The FAD assembly factor SdhE, from Gammaproteobacteria, poses a mixed chemical problem. At the site considered here, hydrophobic side chains on its helices lie among glutamates and a lysine, beside a largely polar loop. A binder has to cover the greasy surface without stripping water from charged groups and leaving them unpaired.

Target sequence: MSSFPEIRWQCRRGMRELDELLTRFLDTKYADSSSDVQDAFVELLKLSDPELVKLLLTPHRSQIEEINNIIDKIKN

Starting nanobody (VHH): QVQLVESGGGSAQPGGSLRLSCAVSGSLFIPLMMGWFRQAPGKQRELVARIIRIFGTTNYADSVKGRFTISRDNGWNTVYLQSNSLKPEDSAVYYCNVLDIPVDDDDEIDYWGQGTQVTVSS

A model of the two together, with the target as the first chain:
Amino acid sequence: MSSFPEIRWQCRRGMRELDELLTRFLDTKYADSSSDVQDAFVELLKLSDPELVKLLLTPHRSQIEEINNIIDKIKN
Amino acid sequence: QVQLVESGGGSAQPGGSLRLSCAVSGSLFIPLMMGWFRQAPGKQRELVARIIRIFGTTNYADSVKGRFTISRDNGWNTVYLQSNSLKPEDSAVYYCNVLDIPVDDDDEIDYWGQGTQVTVSS
């Protein structure tokens, strides 16, 4: 059975690159992440697809290091 | 084009309360953070409170913890600072701040309001 079915549904954006990246984090890192990181991932999934593309699929670096930390965990 | 307008400042007695509001007009694309800063005469501007969008968490200066509460509306059009148990040391100009990633730009941009004066009598 797939872990975290409600979160997994939210990873399905209809864009191959986003779906693969978000689902990979859910499958490989989410369960072992701290509660702060788990909560941040759930909040990140509430962003629109254009916002996710900017944060996850470009080389953007934020002035807010907490944002860079979660983005790096998802991208790597 | 983006403008931040603070309101709700004014005079208070020690132990009193004020509710500051910041209205955001114009189009934000990816607002990452909203915050309140303050500057007393002769001092550097300091963070009072901020809320970071993705984390949903708030950070407060130690001097205001337990007395001040930051909040926002769901649309990121308004941010509030409920300022309770006011002290003379809280007297300052309070500035609203938003950090945004504008459309078609790789850089983050800080927007600042013009400020609202808070004066707590001694």
């Amino acid at each position: 059975m797939s872990s975290f079915p409600e979160i997994r549904w939210q990873c399905r954006r209809g864009m191959r690159e986003l779906d693969e990246l978000l689902t990979r984090f859910l499958d490989t890192k989410y369960a072992d992440s701290s509660s702060d990181v788990q909560d941040a991932f759930v909040e990140l999934l509430k962003l629109s697809d254009p916002e996710l593309v900017k944060l996850l699929l470009t080389p953007h670096r934020s002035q807010i290091e907490e944002i860079n930390n979660i983005i790096d965990k998802i991208k790597n | 084009q983006v403008q931040l307008v603070e309101s709700g400042g004014g005079s208070a007695q020690p132990g009193g309360s004020l509710r500051l509001s910041c209205a955001v007009s114009g189009s934000l694309f990816i607002p990452l953070m909203m915050g309140w800063f303050r500057q007393a005469p002769g001092k550097q501007r300091e963070l009072v409170a901020r809320i970071i969008r993705i984390f949903g968490t708030t950070n407060y200066a130690d001097s205001v913890k337990g007395r001040f509460t930051i909040s926002r509306d769901n649309g990121w059009n308004t941010v509030y600072l409920q300022s309770n148990s006011l002290k003379p040391e809280d007297s300052a100009v309070y500035y609203c701040n938003v950090l945004d990633i504008p459309v078609d730009d790789d850089d983050e941009i800080d927007y600042w309001g013009q400020g609202t004066q808070v004066t707590v009598s001694s």

All structures and outcomes here come from computational prediction, and none is measured experimentally. Numbering runs sequentially along each chain and follows no antibody scheme.

Each round makes replacements in the reference, the best design so far. They fall in the nanobody's binding loops, CDR1, CDR2 and CDR3.

## Round 1: positions 32 and 101

Leu32Glu + Ile101Leu weakens the modelled interaction. In CDR1, Glu32 keeps leucine's contact with target Ile67 and adds a hydrogen bond to target Ser62. CDR3 position 101 still touches target Lys54 and His60, while binder Ile54 loses target Ala40 and Leu44. Placing a charge against a hydrophobic residue may cost more than the hydrogen bond repays, though this round cannot separate the replacements.

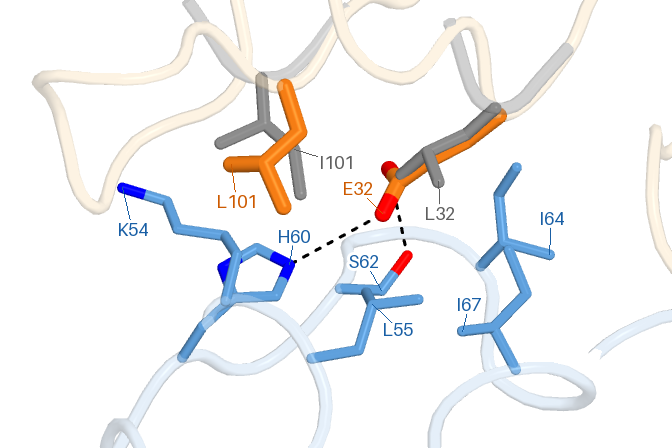
Leu32Glu + Ile101Leu, with old side chains gray, new ones orange and target residues, including Lys54, Ser62 and Ile67, blue. Only one of the repeated predictions is pictured each time, with dashes for its possible hydrogen bonds; the description keeps to bonds found in a majority of the models.

## Round 2: positions 57 and 101

With Thr57Ser + Ile101Leu, the modelled interaction stays about the same. Neither threonine nor serine at CDR2 position 57 touches the target consistently. Leu101 keeps isoleucine's partners, target Lys54 and His60, as suits a conservative exchange. Neither replacement is kept.

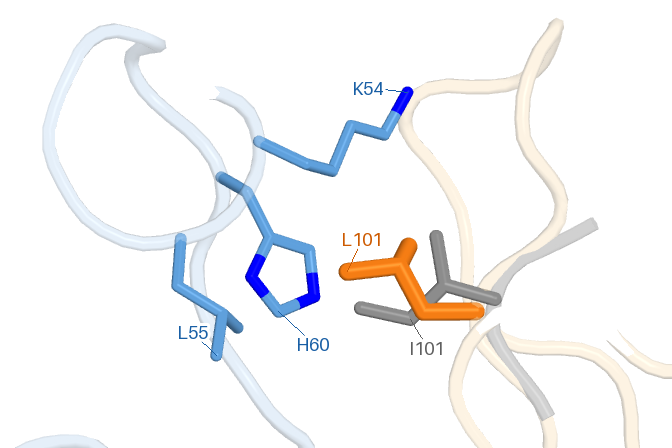
Ile101Leu beside target Lys54, Leu55 and His60.

## Round 3: positions 30, 53 and 55

Ile30Leu + Arg53Asn + Phe55Thr makes little difference to the modelled interaction. In CDR1, Leu30 stays on target Glu51 and trades Lys54 for Leu55. In CDR2, Asn53 gives up arginine's salt bridge to target Glu51 and its contact with Leu47, while Thr55 keeps target Ala40 and Ile70 but loses Glu66 and Ile67. The lost contacts may be dispensable, or gains may offset them. The reference is unchanged.

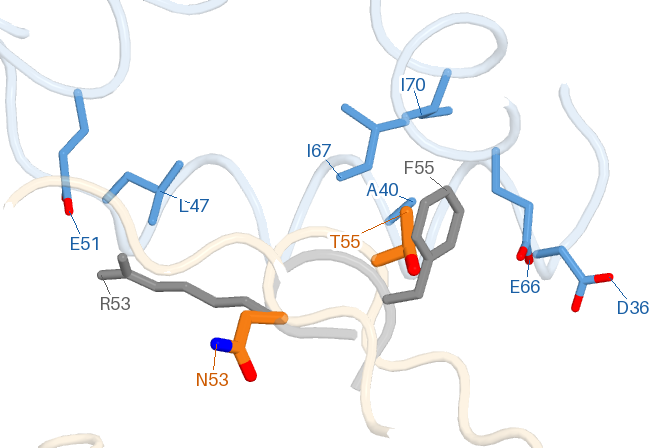
Arg53Asn + Phe55Thr near target Ala40, Leu47, Glu51 and Ile70.

## Round 4: positions 29 and 32

After Phe29Gly + Leu32Pro, the modelled interaction is much weaker. The original CDR1 residues rest on target Pro50 and Ile67, respectively, but the variant cannot be placed reliably, so its contacts offer no explanation. Glycine adds flexibility and proline restricts the backbone, and either could unsettle the loop.

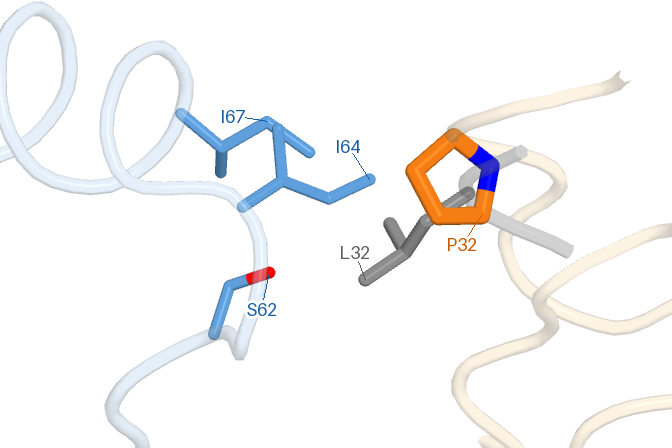
Leu32Pro with target Ser62, Ile64 and Ile67.

## Round 5: positions 29, 53 and 54

Phe29Gln + Arg53Lys + Ile54Gln gives a weaker modelled interaction. Gln29 loses hold of target Pro50, while Lys53 preserves the salt bridge to target Glu51 but leaves Leu47. Where binder Ile54 lies against target Ala40, Leu44 and Ile67, glutamine meets Leu47 and Leu55 and bonds to Leu44 backbone to backbone. The loss of hydrophobic side chains is a plausible cause, but no single replacement can be blamed.

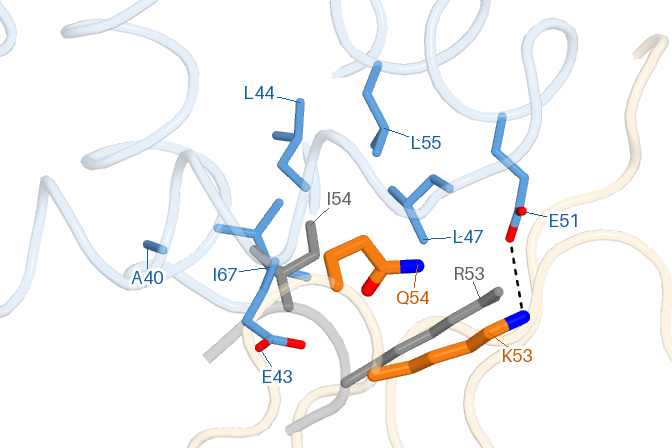
Arg53Lys + Ile54Gln among target Leu44, Leu47, Glu51 and Leu55.

## Round 6: positions 55 and 101

Phe55Val + Ile101Leu strengthens the modelled interaction, and this design becomes the reference. Val55 keeps target Glu66 and Ile70 while releasing Ala40 and Ile67, and Leu101 retains target Lys54 and His60. A compact hydrophobic group may fit position 55 better than a ring. Ile101Leu shows no benefit in round 2, which hints at valine, but neither round isolates it.

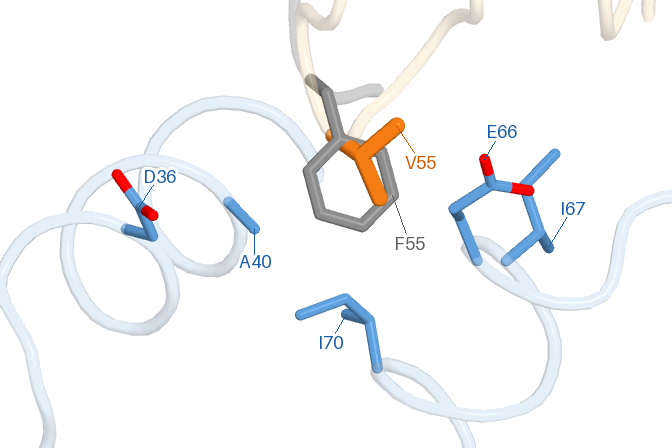
Phe55Val alongside target Ala40, Glu66, Ile67 and Ile70.

## Round 7: position 108

Glu108Asp leaves the modelled interaction essentially unchanged and is not kept. This CDR3 residue still hydrogen-bonds to target His60, Ser62 and the backbone of Gln63, although it no longer packs against His60. The polar loop apparently accepts an acid of either length.

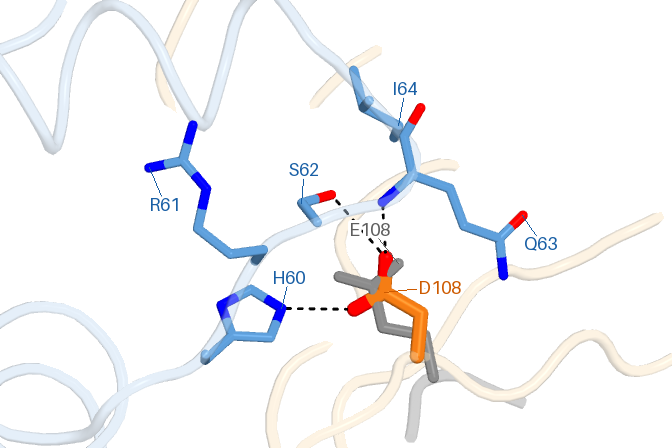
Glu108Asp next to target His60, Ser62 and Gln63.

## Round 8: position 30

With Ile30Gly, the modelled interaction gets stronger, and glycine joins the reference. Isoleucine contacts target Glu51, Lys54 and Leu55, whereas glycine only grazes Glu51. In CDR3, Leu101 now reaches target Leu55 and Pro102 reaches target His60, though Asp106 loses its salt bridge to target Lys54. Removing a side chain from one loop may let its neighbour settle closer.

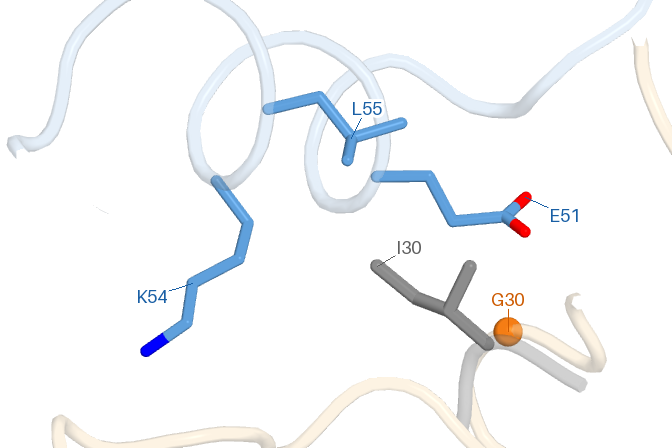
Ile30Gly near target Glu51, Lys54 and Leu55.

## Round 9: positions 55 and 105

Val55Thr + Asp105Ser sharply weakens the modelled interaction. Threonine resembles valine in shape but carries a hydroxyl, and it keeps target Glu66 while losing Ile70. In CDR3, Ser105 forms a backbone hydrogen bond to target Lys54, which aspartate hardly reaches, but a negative charge near that lysine disappears. Either replacement could be responsible, especially as Thr55 is tolerated in round 3, where it still touches target Ile70.

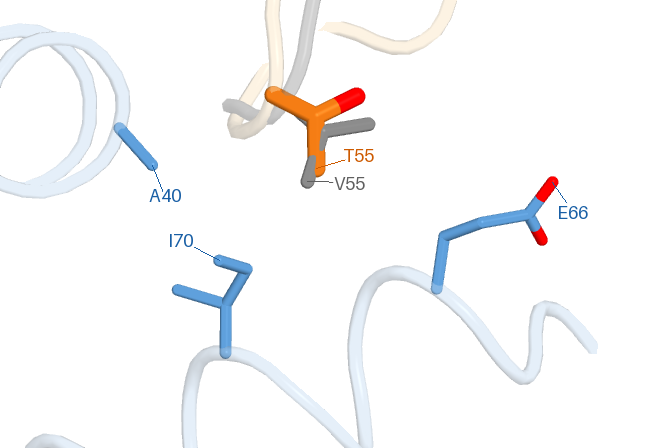
Val55Thr with target Ala40, Glu66 and Ile70.

## Round 10: position 29

Phe29Val makes the modelled interaction weaker. The aromatic ring lies against target Pro50 and Lys54, while valine merely brushes target Glu51. Binder Pro102 also loses target His60. Hydrophobic character alone seems insufficient here, probably because the side chain also needs reach.

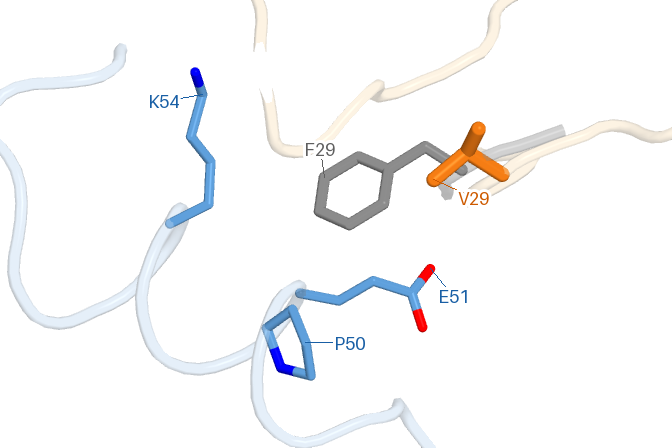
Phe29Val beside target Pro50, Glu51 and Lys54.

## Round 11: position 101

Leu101Ile, a return to the starting residue, weakens the modelled interaction. Both isomers touch target Lys54, Leu55 and His60, but only leucine extends to Glu51. Binder Pro102 again loses target His60. Branching next to the backbone may fit less well, and the lack of change in round 2 suggests that this preference depends on the surroundings, perhaps the room left by binder Gly30.

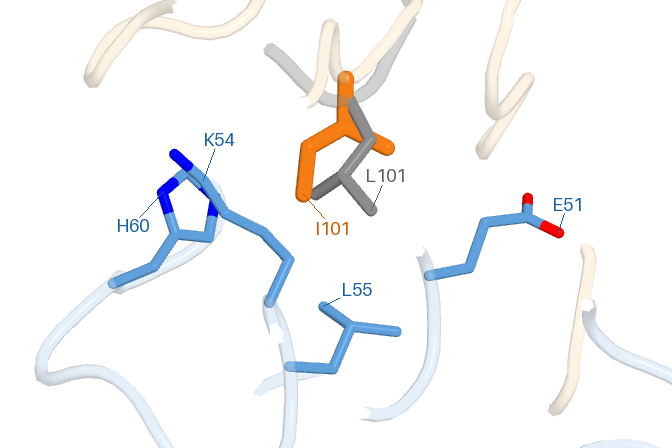
Leu101Ile among target Glu51, Lys54, Leu55 and His60.

## Round 12: positions 29 and 99

Under Phe29Trp + Leu99Pro, the modelled interaction becomes far weaker. Trp29 keeps target Pro50 and Lys54 and adds Glu51. In CDR3, Pro99 loses leucine's contacts with target Gln63 and Ile64, and binder Leu101 comes away from target Lys54, Leu55 and His60. This pattern suggests that proline distorts CDR3, although a cost from tryptophan cannot be excluded.

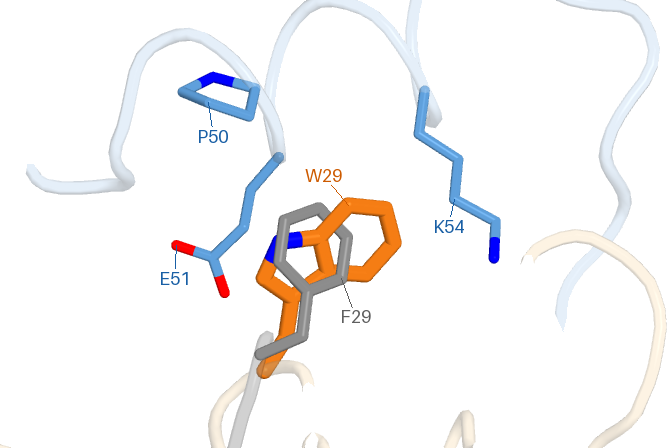
Phe29Trp alongside target Pro50, Glu51 and Lys54.

## Round 13: position 32

Leu32Glu on its own greatly weakens the modelled interaction. As in round 1, glutamate stays against target Ile67 and gains a hydrogen bond to Ser62. Packing suffers elsewhere: binder Phe29, Ile54 and Leu101 lose target Pro50, Ala40 and Leu55, respectively. The replacement is now isolated, and the likely reason is that a carboxylate sits poorly on this hydrophobic patch.

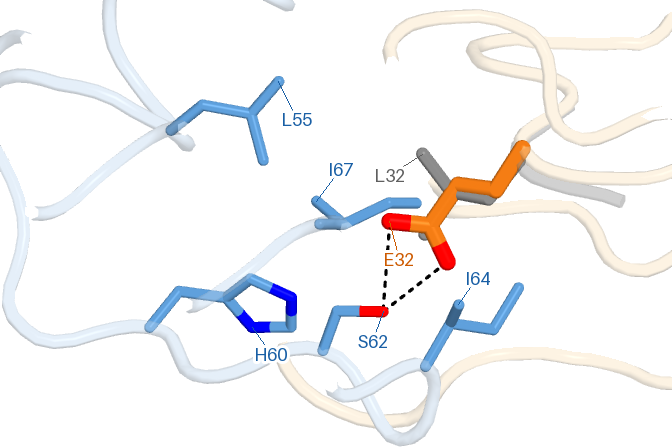
Leu32Glu near target Ser62, Ile64 and Ile67.

## Round 14: positions 54, 59 and 108

Ile54Pro + Asn59His + Glu108Asp yields a stronger modelled interaction, and all three enter the reference. Binder Ile54 rests on target Ala40, Leu44 and Leu47, whereas proline touches Leu47 and Ile67 and forms a main-chain hydrogen bond with Leu44. Also in CDR2, His59 hydrogen-bonds to target Glu66, where asparagine has no lasting partner, and binder Ile52 and Thr57 close in on the same glutamate.

Asp108 keeps its bonds to the polar loop and adds a backbone hydrogen bond to target Gln63. Given round 7, the gain probably arises in CDR2, but proline and histidine cannot be credited separately.

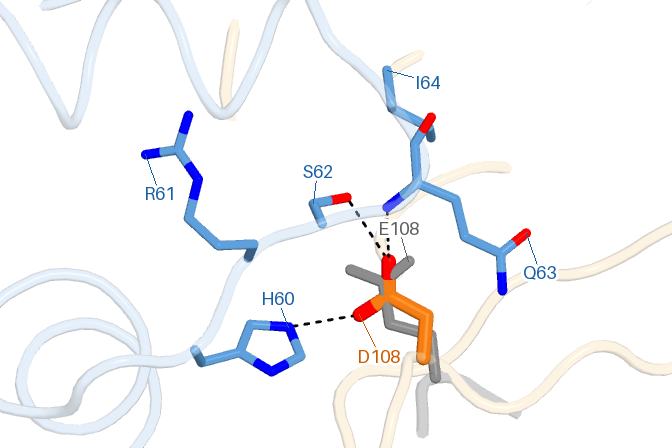
Glu108Asp with target His60, Ser62, Gln63 and Ile64.

## Round 15: position 108

With Asp108Glu, the modelled interaction holds roughly steady, so aspartate stays. Glutamate gives up the extra backbone hydrogen bond but retains those to target His60, Ser62 and the Gln63 backbone. This supports the inference that the previous gain comes from CDR2.

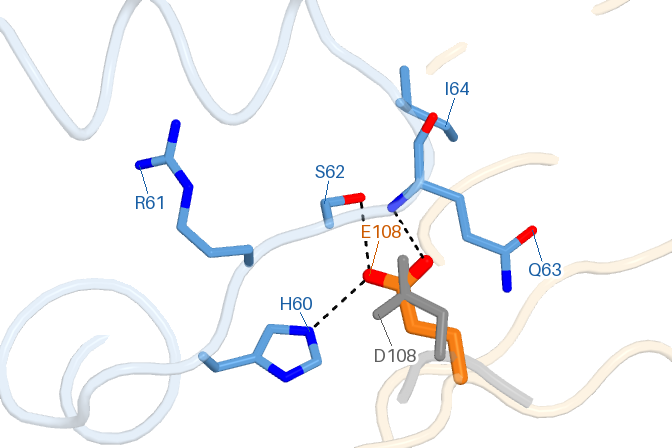
Asp108Glu beside target His60, Ser62 and Gln63.

## Round 16: position 104

Asp104Tyr has no clear effect on the modelled interaction and is not carried forward. In CDR3, aspartate makes a backbone hydrogen bond to target Lys54, which tyrosine scarcely contacts. That bond appears to contribute little.

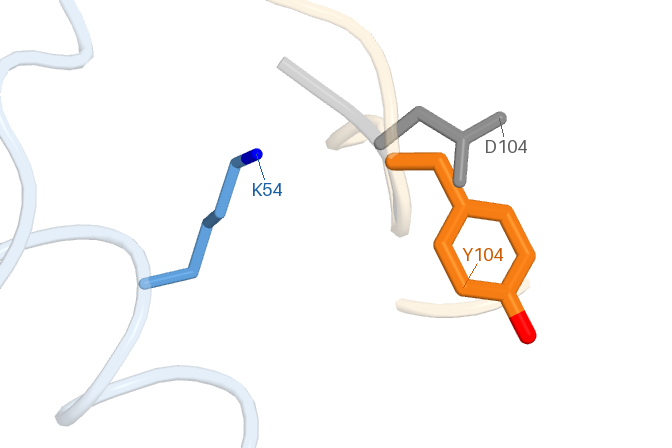
Asp104Tyr next to target Lys54.

## What SdhE wants from a binder

The best design is that of round 14, carrying Ile30Gly + Ile54Pro + Phe55Val + Asn59His + Ile101Leu + Glu108Asp. Its modelled interaction is far stronger than that of the starting nanobody, and its interface is predicted with confidence.

Final sequence: QVQLVESGGGSAQPGGSLRLSCAVSGSLFGPLMMGWFRQAPGKQRELVARIIRPVGTTHYADSVKGRFTISRDNGWNTVYLQSNSLKPEDSAVYYCNVLDLPVDDDDDIDYWGQGTQVTVSS

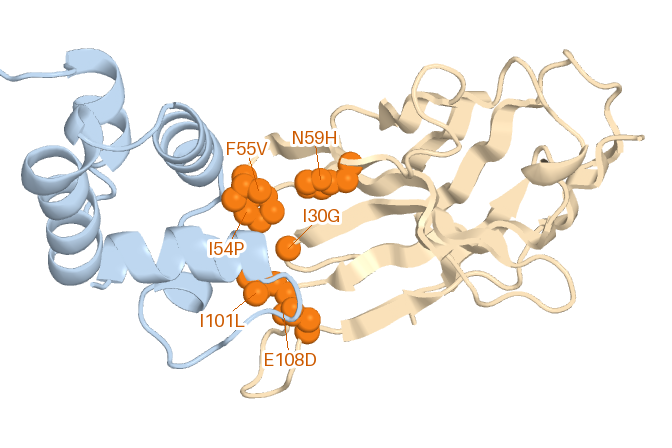
The whole final complex, with the target pale blue, the binder pale orange and side chains that differ from the start as orange spheres.

The predictions favor a hydrophobic centre, with binder Leu32, Met33, Ile52 and Leu99 covering target Ile64 and Ile67, although Met33 and Ile52 are never varied. Nearby, they favor a large ring at binder position 29 to reach target Pro50, glycine at 30, and leucine at 101 against target Glu51, Lys54, Leu55 and His60.

In CDR2, the favored combination is compact, nonpolar Pro54 and Val55 on the target helices, with His59 offering a hydrogen bond to target Glu66. The evidence for these comes only from combined replacements. An acid of either length at binder position 108 serves the polar loop, while position 104 appears tolerant.

The predictions argue most directly against glutamate at binder position 32, a short side chain at 29, and isoleucine at 30 or, once Gly30 is present, at 101. Proline at 32 or 99 and the pairing of Thr55 with Ser105 also warrant caution. Across this site, a new hydrogen bond is not expected to make up for disrupted hydrophobic packing.